Stepwise edits to a nanobody against the rRNA maturation RNase YbeY of Buchnera aphidicola

Target sequence: MNLQLDLQIHTKILNNYIPIKKFFVKWISYIFRKKKNIFITIQIVKKSKIKKLNFLYRKIYKPTNILSFSYKNIIHYNYNYIGDLVICHEIVNREACKKKISLESYWASISIHGALHLLGYRHDNNSEFKKMRDIENKSLSKLGYIDFYL

Starting nanobody, numbered sequentially like the target: QVQLVESGGGSVQAGGSLRLSCAASGQTSNIIIMGWFRQAPGKEREGVAALLPSFGVTYYADSVKGRFTVSLDNAKNTVYLQMNSLKPEDTALYYCAALARPLFGSSPFEPYYYWGQGTQVTVSA

Structure prediction before any mutation:
Amino acid sequence: MNLQLDLQIHTKILNNYIPIKKFFVKWISYIFRKKKNIFITIQIVKKSKIKKLNFLYRKIYKPTNILSFSYKNIIHYNYNYIGDLVICHEIVNREACKKKISLESYWASISIHGALHLLGYRHDNNSEFKKMRDIENKSLSKLGYIDFYL
Amino acid sequence: QVQLVESGGGSVQAGGSLRLSCAASGQTSNIIIMGWFRQAPGKEREGVAALLPSFGVTYYADSVKGRFTVSLDNAKNTVYLQMNSLKPEDTALYYCAALARPLFGSSPFEPYYYWGQGTQVTVSA
């Protein structure tokens, strides 16, 4: 299993928690453990940036914690560039606090959720939502995050 | 948008060397992959070499591995293909290509391939 992860931080880190790269590698590698030569970019952005992206691509006038951009039709298939995760650290940290979940556990859940979208999972109906949620909960448990259920 | 301008093609005898250049301009910060394709007469276009700038990783087709080297000059936004030990079967039209993230407001949200016009490489026996 070869995961190449590019972590791009487009915000000041002085006033908000952001996991170090090795945590993202841990969480994402588990989801893609049966795949080889995977390339993923994670972008950490301000609330204003992700709100703009959410409007441009989903037509929703709200900031969100994460957006997943899955790329297809890439000609060079020896290196599988899956796509980008765009995460707003301000929102993730606030949600963790509100839900009384540790920062590491909540960031793991958000990252796993985004990774499943990159892998092609959807939650367009109740059946898909349940399946995705079950995979998320199992993954968190296997990674040692037992202090919450989704 | 991204514009790509190739240079450095020409004719050389077997065993010789050539260096191709591809200068990128425009919104180059969105480039995920830069690389080289080639197309010989009567054949399908094939990938030759590629570089993923943010990851520092390169790819080479088996037919050129050990003979060709792809590299990037970040200051000039220029990718190079150093071709050594050239063979007649390397004769082709060589294209620079770049895969870039979608621009803001684009629909659908898919990466875009940008292509140069190509530069001819001819290797005589």

All structures, and all judgements of whether binding rose, fell or held, were computed rather than measured.

The first step was S54I+L99Y. In CDR2, Ser54 hydrogen-bonded to target Asp6; in CDR3, Leu99 lay against target Ile74. Modelled with the target, the variant was seemingly a far weaker binder. It could not be placed reliably. Isoleucine cannot donate a side-chain hydrogen bond, which may have mattered, as may the tyrosine's bulk.

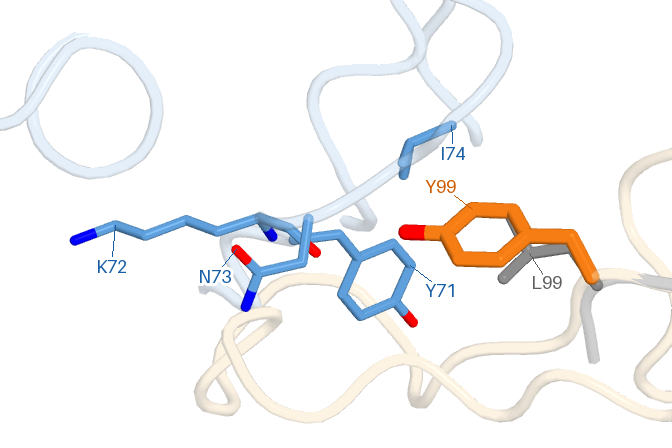
L99Y overlaid on the earlier pose near target Tyr71 and Ile74, with the old side chain gray, the new one orange and target residues blue. Only one of the repeated predictions is pictured each time, with dashes for its possible hydrogen bonds; the text counts only contacts that most of the models share.

Next came F109P+Y113F, both in CDR3. Phe109 touched target Tyr57 and Phe69, and Tyr113 touched target Ile75. Predicted binding held about steady against the parent sequence, still the starting nanobody, which was kept. Pro109 made no consistent contact, while Phe113 met target Ile74 and His76. Neither the ring at 109 nor the hydroxyl at 113 appeared essential.

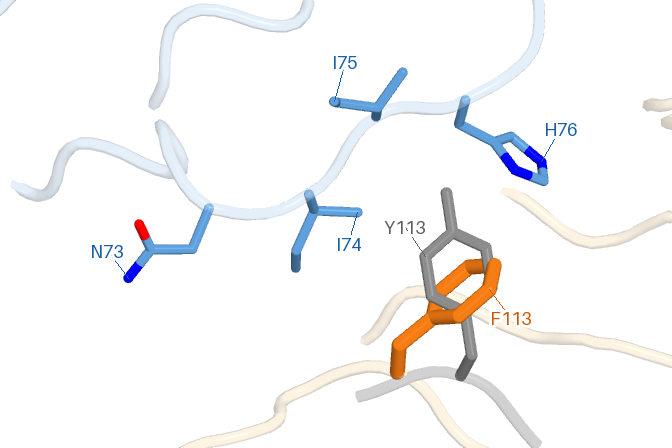
Y113F with target Ile74, Ile75 and His76.

In F55I+Y113Q, the edits replaced Tyr113 and CDR2 Phe55, which covered target Gln4, Leu5, Asp6, Phe39 and Tyr81. The pair amounted to a large predicted downgrade. No dependable pose emerged; β-branched isoleucine may have fitted those strands poorly, or glutamine may have packed less well than a ring.

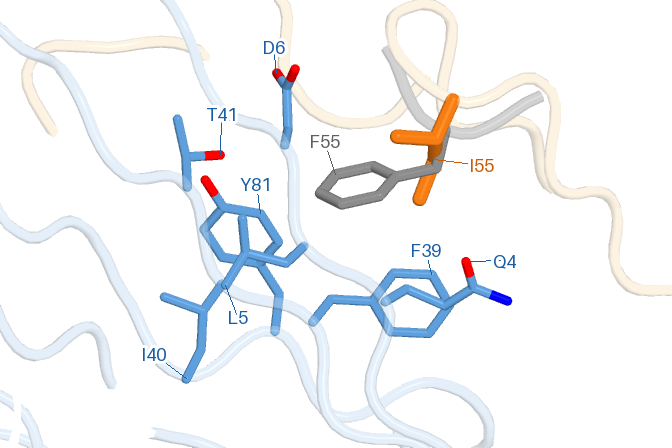
F55I overlaid on the earlier pose near target Gln4, Asp6 and Phe39.

L52F+S54T altered CDR2 Leu52, which rested on target Phe39, and Ser54, the partner of target Asp6. The variant was predicted to bind less strongly. Its position was uncertain. Threonine retains a hydroxyl, so crowding by its methyl or the new ring was a possible cause.

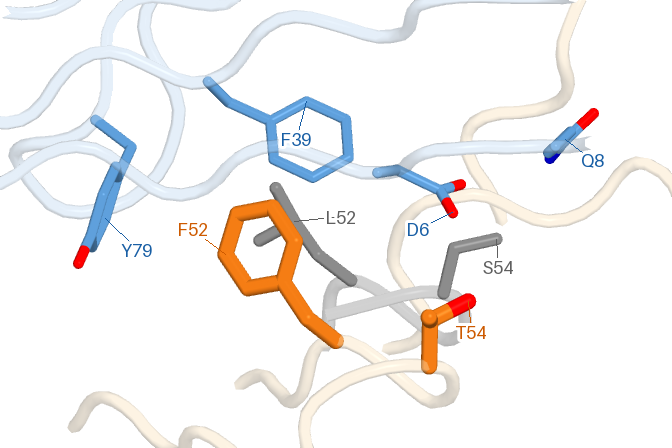
L52F+S54T with target Asp6, Gln8, Phe39 and Tyr79.

V57I+Y59W+F109I enlarged two CDR2 residues, Val57 (against target Phe39 and Tyr79) and Tyr59 (against target Asn78), and removed the ring facing target Tyr57 and Phe69. With these edits applied, computed binding went down. No reliable complex resulted. Position 109 had tolerated proline, so suspicion fell more on the added CDR2 bulk.

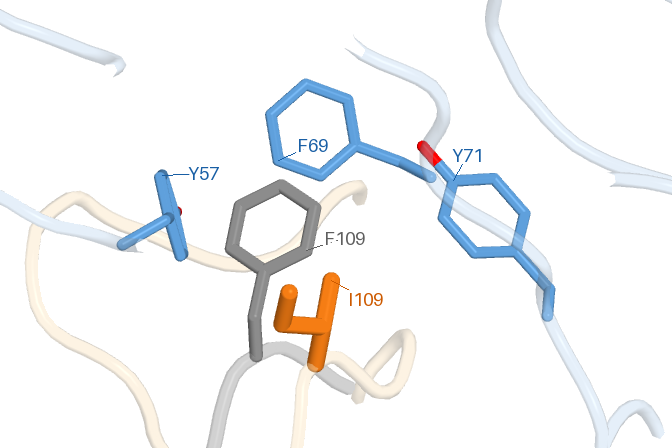
F109I with target Tyr57, Phe69 and Tyr71.

L52M+S54R+F109Y revisited the residues touching target Phe39, Asp6 and the Tyr57/Phe69 pair, respectively. The modelled variant was seemingly a stronger binder and became the parent sequence. Met52 additionally reached target Tyr79, Arg54 formed a salt bridge with target Asp6 and touched Gln8, and Tyr109 added a hydrogen bond to target Tyr71. Flexible packing, charge pairing and the new hydroxyl could each have contributed.

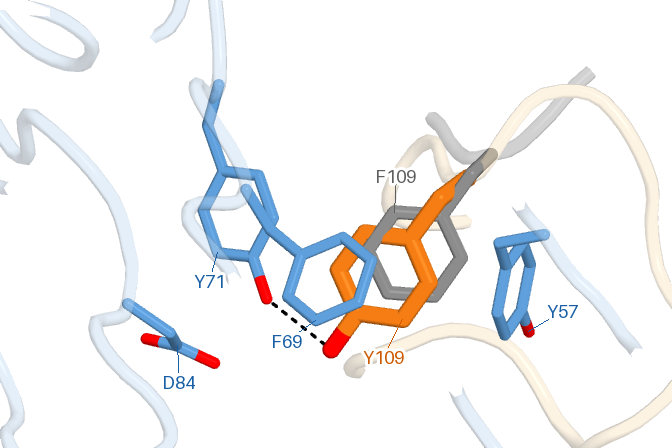
F109Y with target Tyr57, Phe69 and Tyr71.

The following step was I33R+F104Y+Y109M. CDR1 Ile33 touched target His76, CDR3 Phe104 touched target Lys49 and Leu53, and Tyr109 lay among target Tyr57, Phe69 and Tyr71. Predicted binding deteriorated sharply. No pose was trustworthy; placing a charge at a packing position was one plausible cost among the three edits.

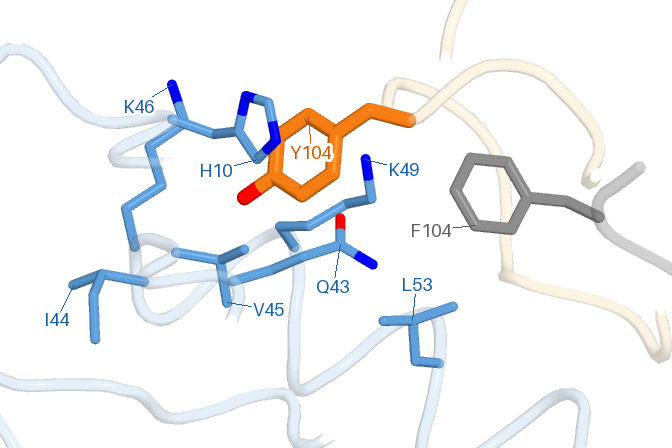
F104Y overlaid on the earlier pose near target Gln43, Lys49 and Leu53.

I33L+P102I changed Ile33, beside target His76, and CDR3 Pro102, which only grazed target Tyr57. This was a major downgrade in expected binding. The variant found no settled placement, and the sparse original contacts did not explain why. Proline may have helped shape the loop.

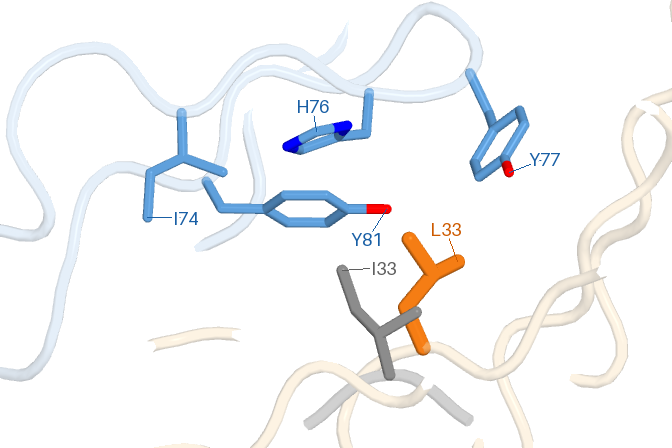
I33L with target His76, Tyr77 and Tyr81.

R54S+Y109G removed the side chains that formed the salt bridge to target Asp6 and the hydrogen bond to target Tyr71. The variant was predicted to bind about as strongly, and the parent sequence was retained. Ser54 hydrogen-bonded to target Asp6, and Gly109 made only slight contact. Binder Pro102 and Pro108 engaged target Tyr57, perhaps compensating. Neither Arg54 nor Tyr109 seemed indispensable.

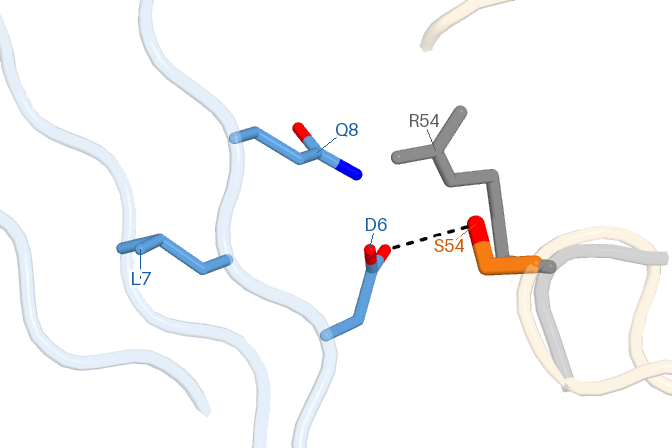
R54S with target Asp6, Leu7 and Gln8.

R54Y+Y59F replaced Arg54, paired with target Asp6, and Tyr59, now against target Tyr77 and Tyr79. Applying both sent computed binding far down. No credible pose was obtained. A rigid, neutral ring may have suited the aspartate poorly, although the lost hydroxyl at 59 could not be excluded.

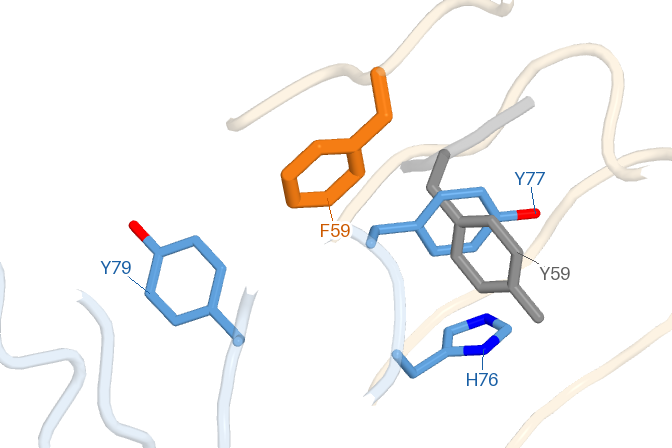
Y59F with target His76, Tyr77 and Tyr79.

R54S+F55A+P111M changed Arg54 at target Asp6, Phe55 on the surrounding strands, and CDR3 Pro111, which touched target Tyr71 and Ile74. In the model, this variant appeared a much weaker binder. Its placement was unresolved. Serine at 54 had been tolerated, pointing to lost packing at 55 or lost rigidity at 111.

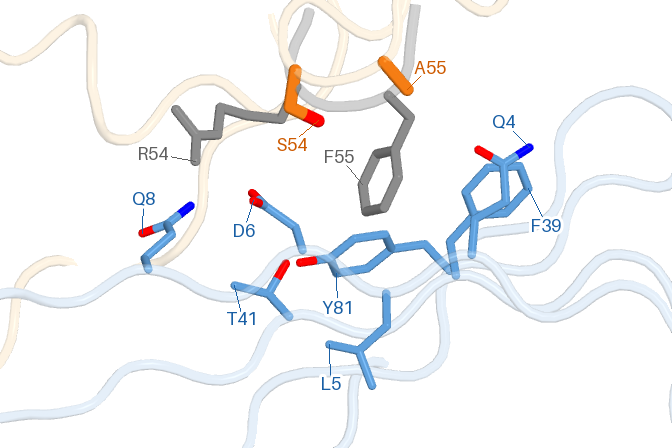
F55A+R54S overlaid on the earlier pose near target Gln4, Asp6 and Phe39.

R101K+F104L addressed CDR3. Arg101 formed a salt bridge with target Asp84 and hydrogen bonds to target Thr41 and Tyr81; Phe104 touched target Lys49 and Leu53. Predicted binding improved, and both edits were carried forward. Lys101 kept the Asp84 and Tyr81 interactions, Leu104 met target Leu53 and Val86, and binder Tyr109 reached target Gln43 and Asp84. Smaller side chains may have let the loop settle closer.

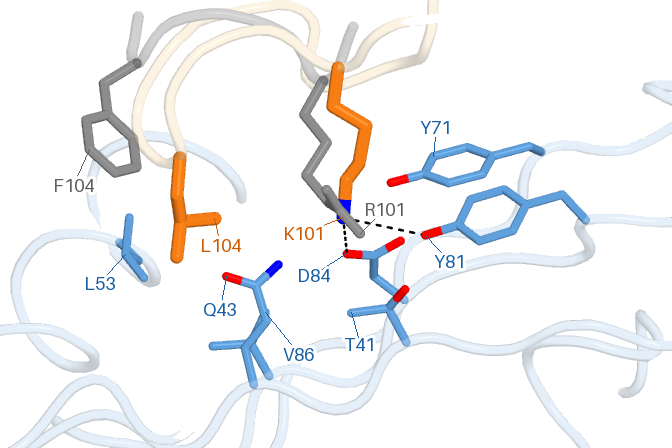
R101K+F104L with target Leu53, Tyr81, Asp84 and Val86.

V57L+E110D altered Val57, against target Phe39 and Tyr79, and CDR3 Glu110, against target Tyr71. The result was a substantial predicted downgrade. Leu57 traded target Phe39 for Gln4, and Asp110 hydrogen-bonded to the backbone of target Lys72. Binder residues 52, 54 and 55 each lost a contact, suggesting a disturbed CDR2, though gains elsewhere left the cause unclear.

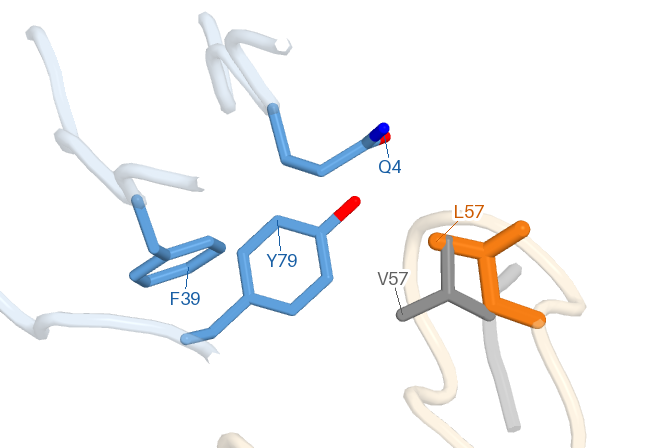
V57L with target Gln4, Phe39 and Tyr79.

F55L+L99M replaced Phe55, spread over target Gln4, Leu5, Asp6, Phe39 and Tyr81, and Leu99, which merely brushed target Ile74 and His76. The variant was predicted to bind far more strongly and became the parent sequence. Leu55 kept all those partners but Tyr81, which now met Met99 and binder Ile33; Met99 also packed against target His76. The smaller leucine and flexible methionine may together have improved the fit around that tyrosine.

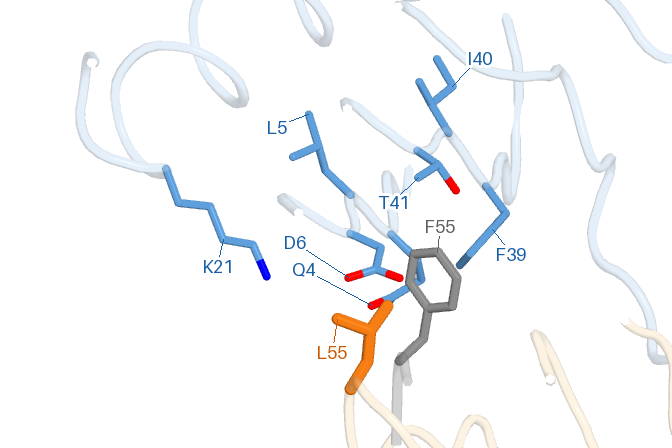
F55L with target Gln4, Leu5, Asp6 and Phe39.

V57T+Y59F changed Val57, now touching target Gln4, and Tyr59, touching target Tyr77 and Asn78. With both applied, computed binding stayed about flat, and neither was adopted. Thr57 added a hydrogen bond to target Gln4, while Phe59 lay against target Tyr77 and Tyr79. Roughly size-preserving edits thus seemed tolerable here, casting further suspicion on the earlier R54Y.

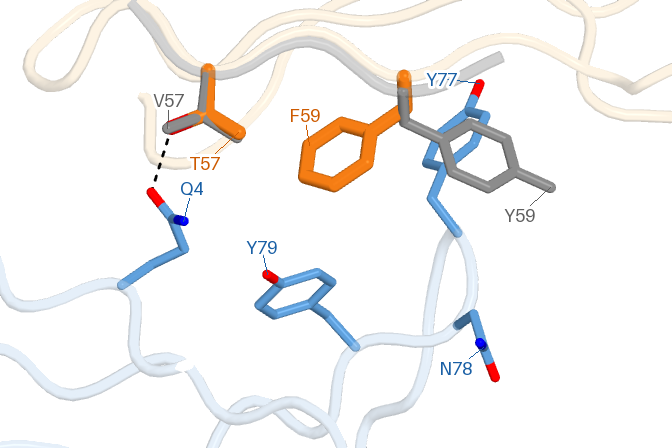
Y59F+V57T with target Gln4, Tyr77, Asn78 and Tyr79.

A50I+G105I+P111L enlarged CDR2 Ala50 (against target Tyr77), CDR3 Gly105 (grazing target Leu53, Leu56 and Phe69) and Pro111 (against target Tyr71 and Ile74). The modelled variant looked much weaker as a binder. All three new side chains made contact, but the pose shifted, and the backbone hydrogen bond from framework Trp36 to target Tyr77 disappeared. The added bulk probably displaced the nanobody.

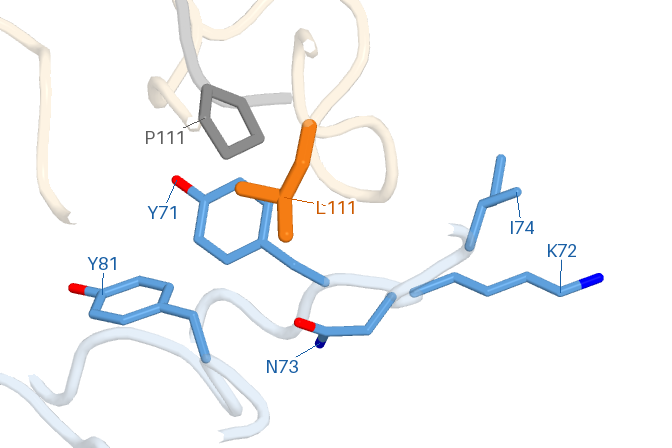
P111L with target Tyr71, Asn73, Ile74 and Tyr81.

R54N+M99W replaced Arg54, against target Asp6 and Gln8, and Met99, against target His76 and Tyr81. Predicted binding deteriorated greatly. Asn54 lost target Asp6 altogether. Trp99 added target Ile74, but binder Ile33 left target Tyr81 and the Trp36 hydrogen bond was lost. Either the unpartnered aspartate or crowding by tryptophan could have been responsible.

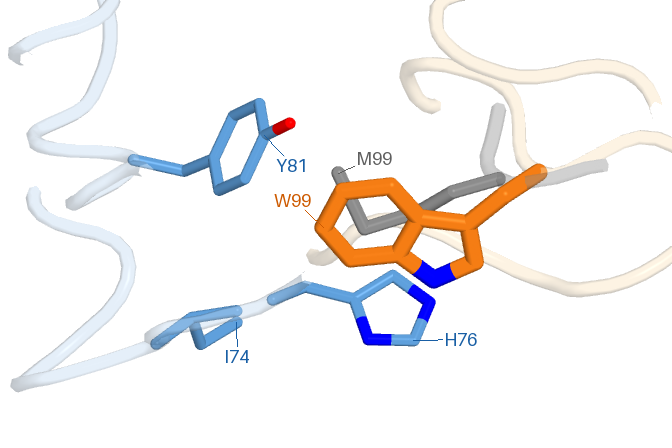
M99W with target Ile74, His76 and Tyr81.

M52F+L55F changed Met52, on target Gln4, Phe39 and Tyr79, and Leu55, on target Gln4, Leu5, Asp6 and Phe39. This was a large downgrade in expected binding. Phe55 kept the same partners and Phe52 exchanged target Gln4 for Tyr81, while the Trp36 hydrogen bond vanished. Two neighbouring rings may have crowded the strands.

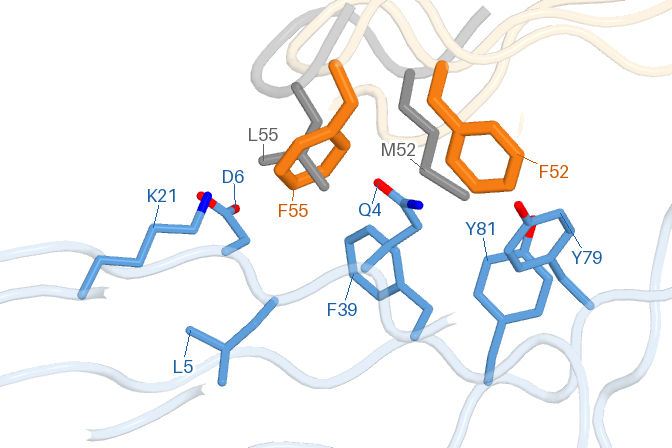
L55F+M52F with target Gln4, Phe39, Tyr79 and Tyr81.

The best design carried L52M+S54R+F55L+L99M+R101K+F104L+F109Y. It had a confidently modelled interface and was predicted to bind far better than the starting nanobody.

Final sequence: QVQLVESGGGSVQAGGSLRLSCAASGQTSNIIIMGWFRQAPGKEREGVAALMPRLGVTYYADSVKGRFTVSLDNAKNTVYLQMNSLKPEDTALYYCAAMAKPLLGSSPYEPYYYWGQGTQVTVSA

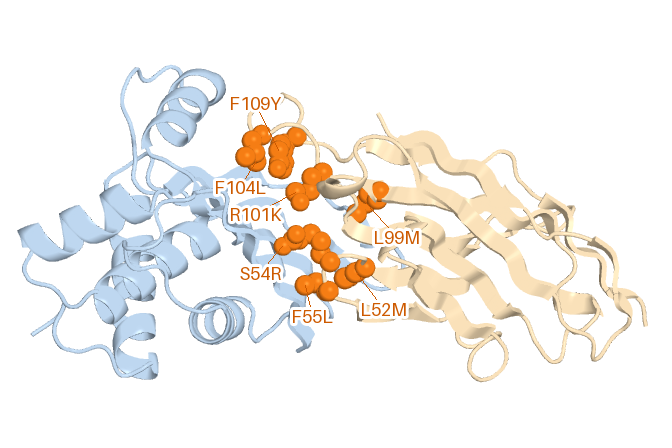
The final complex, with the target pale blue, the binder pale orange and side chains differing from the start as orange spheres.

Because edits always came in groups, individual preferences remained inferences. The predictions favored methionine at binder position 52 and leucine at 55 over the target's Gln4/Phe39 strands, with arginine or serine at 54 to engage target Asp6. They favored isoleucines at 32 and 33 and methionine at 99 around target Tyr81, and an undisturbed Trp36 backbone bond to target Tyr77. In CDR3, they favored leucine at 104 among target Leu53, Phe69 and Val86, and lysine at 101, although its salt bridge did not persist in the final model. Tyr109 engaged target Asp84, but that position had tolerated much smaller residues. Best avoided, on these predictions, were aromatics at binder positions 52, 54 and 99, extra bulk at 50, 57 and 105, and replacement of Ile33, Pro102 or Pro111.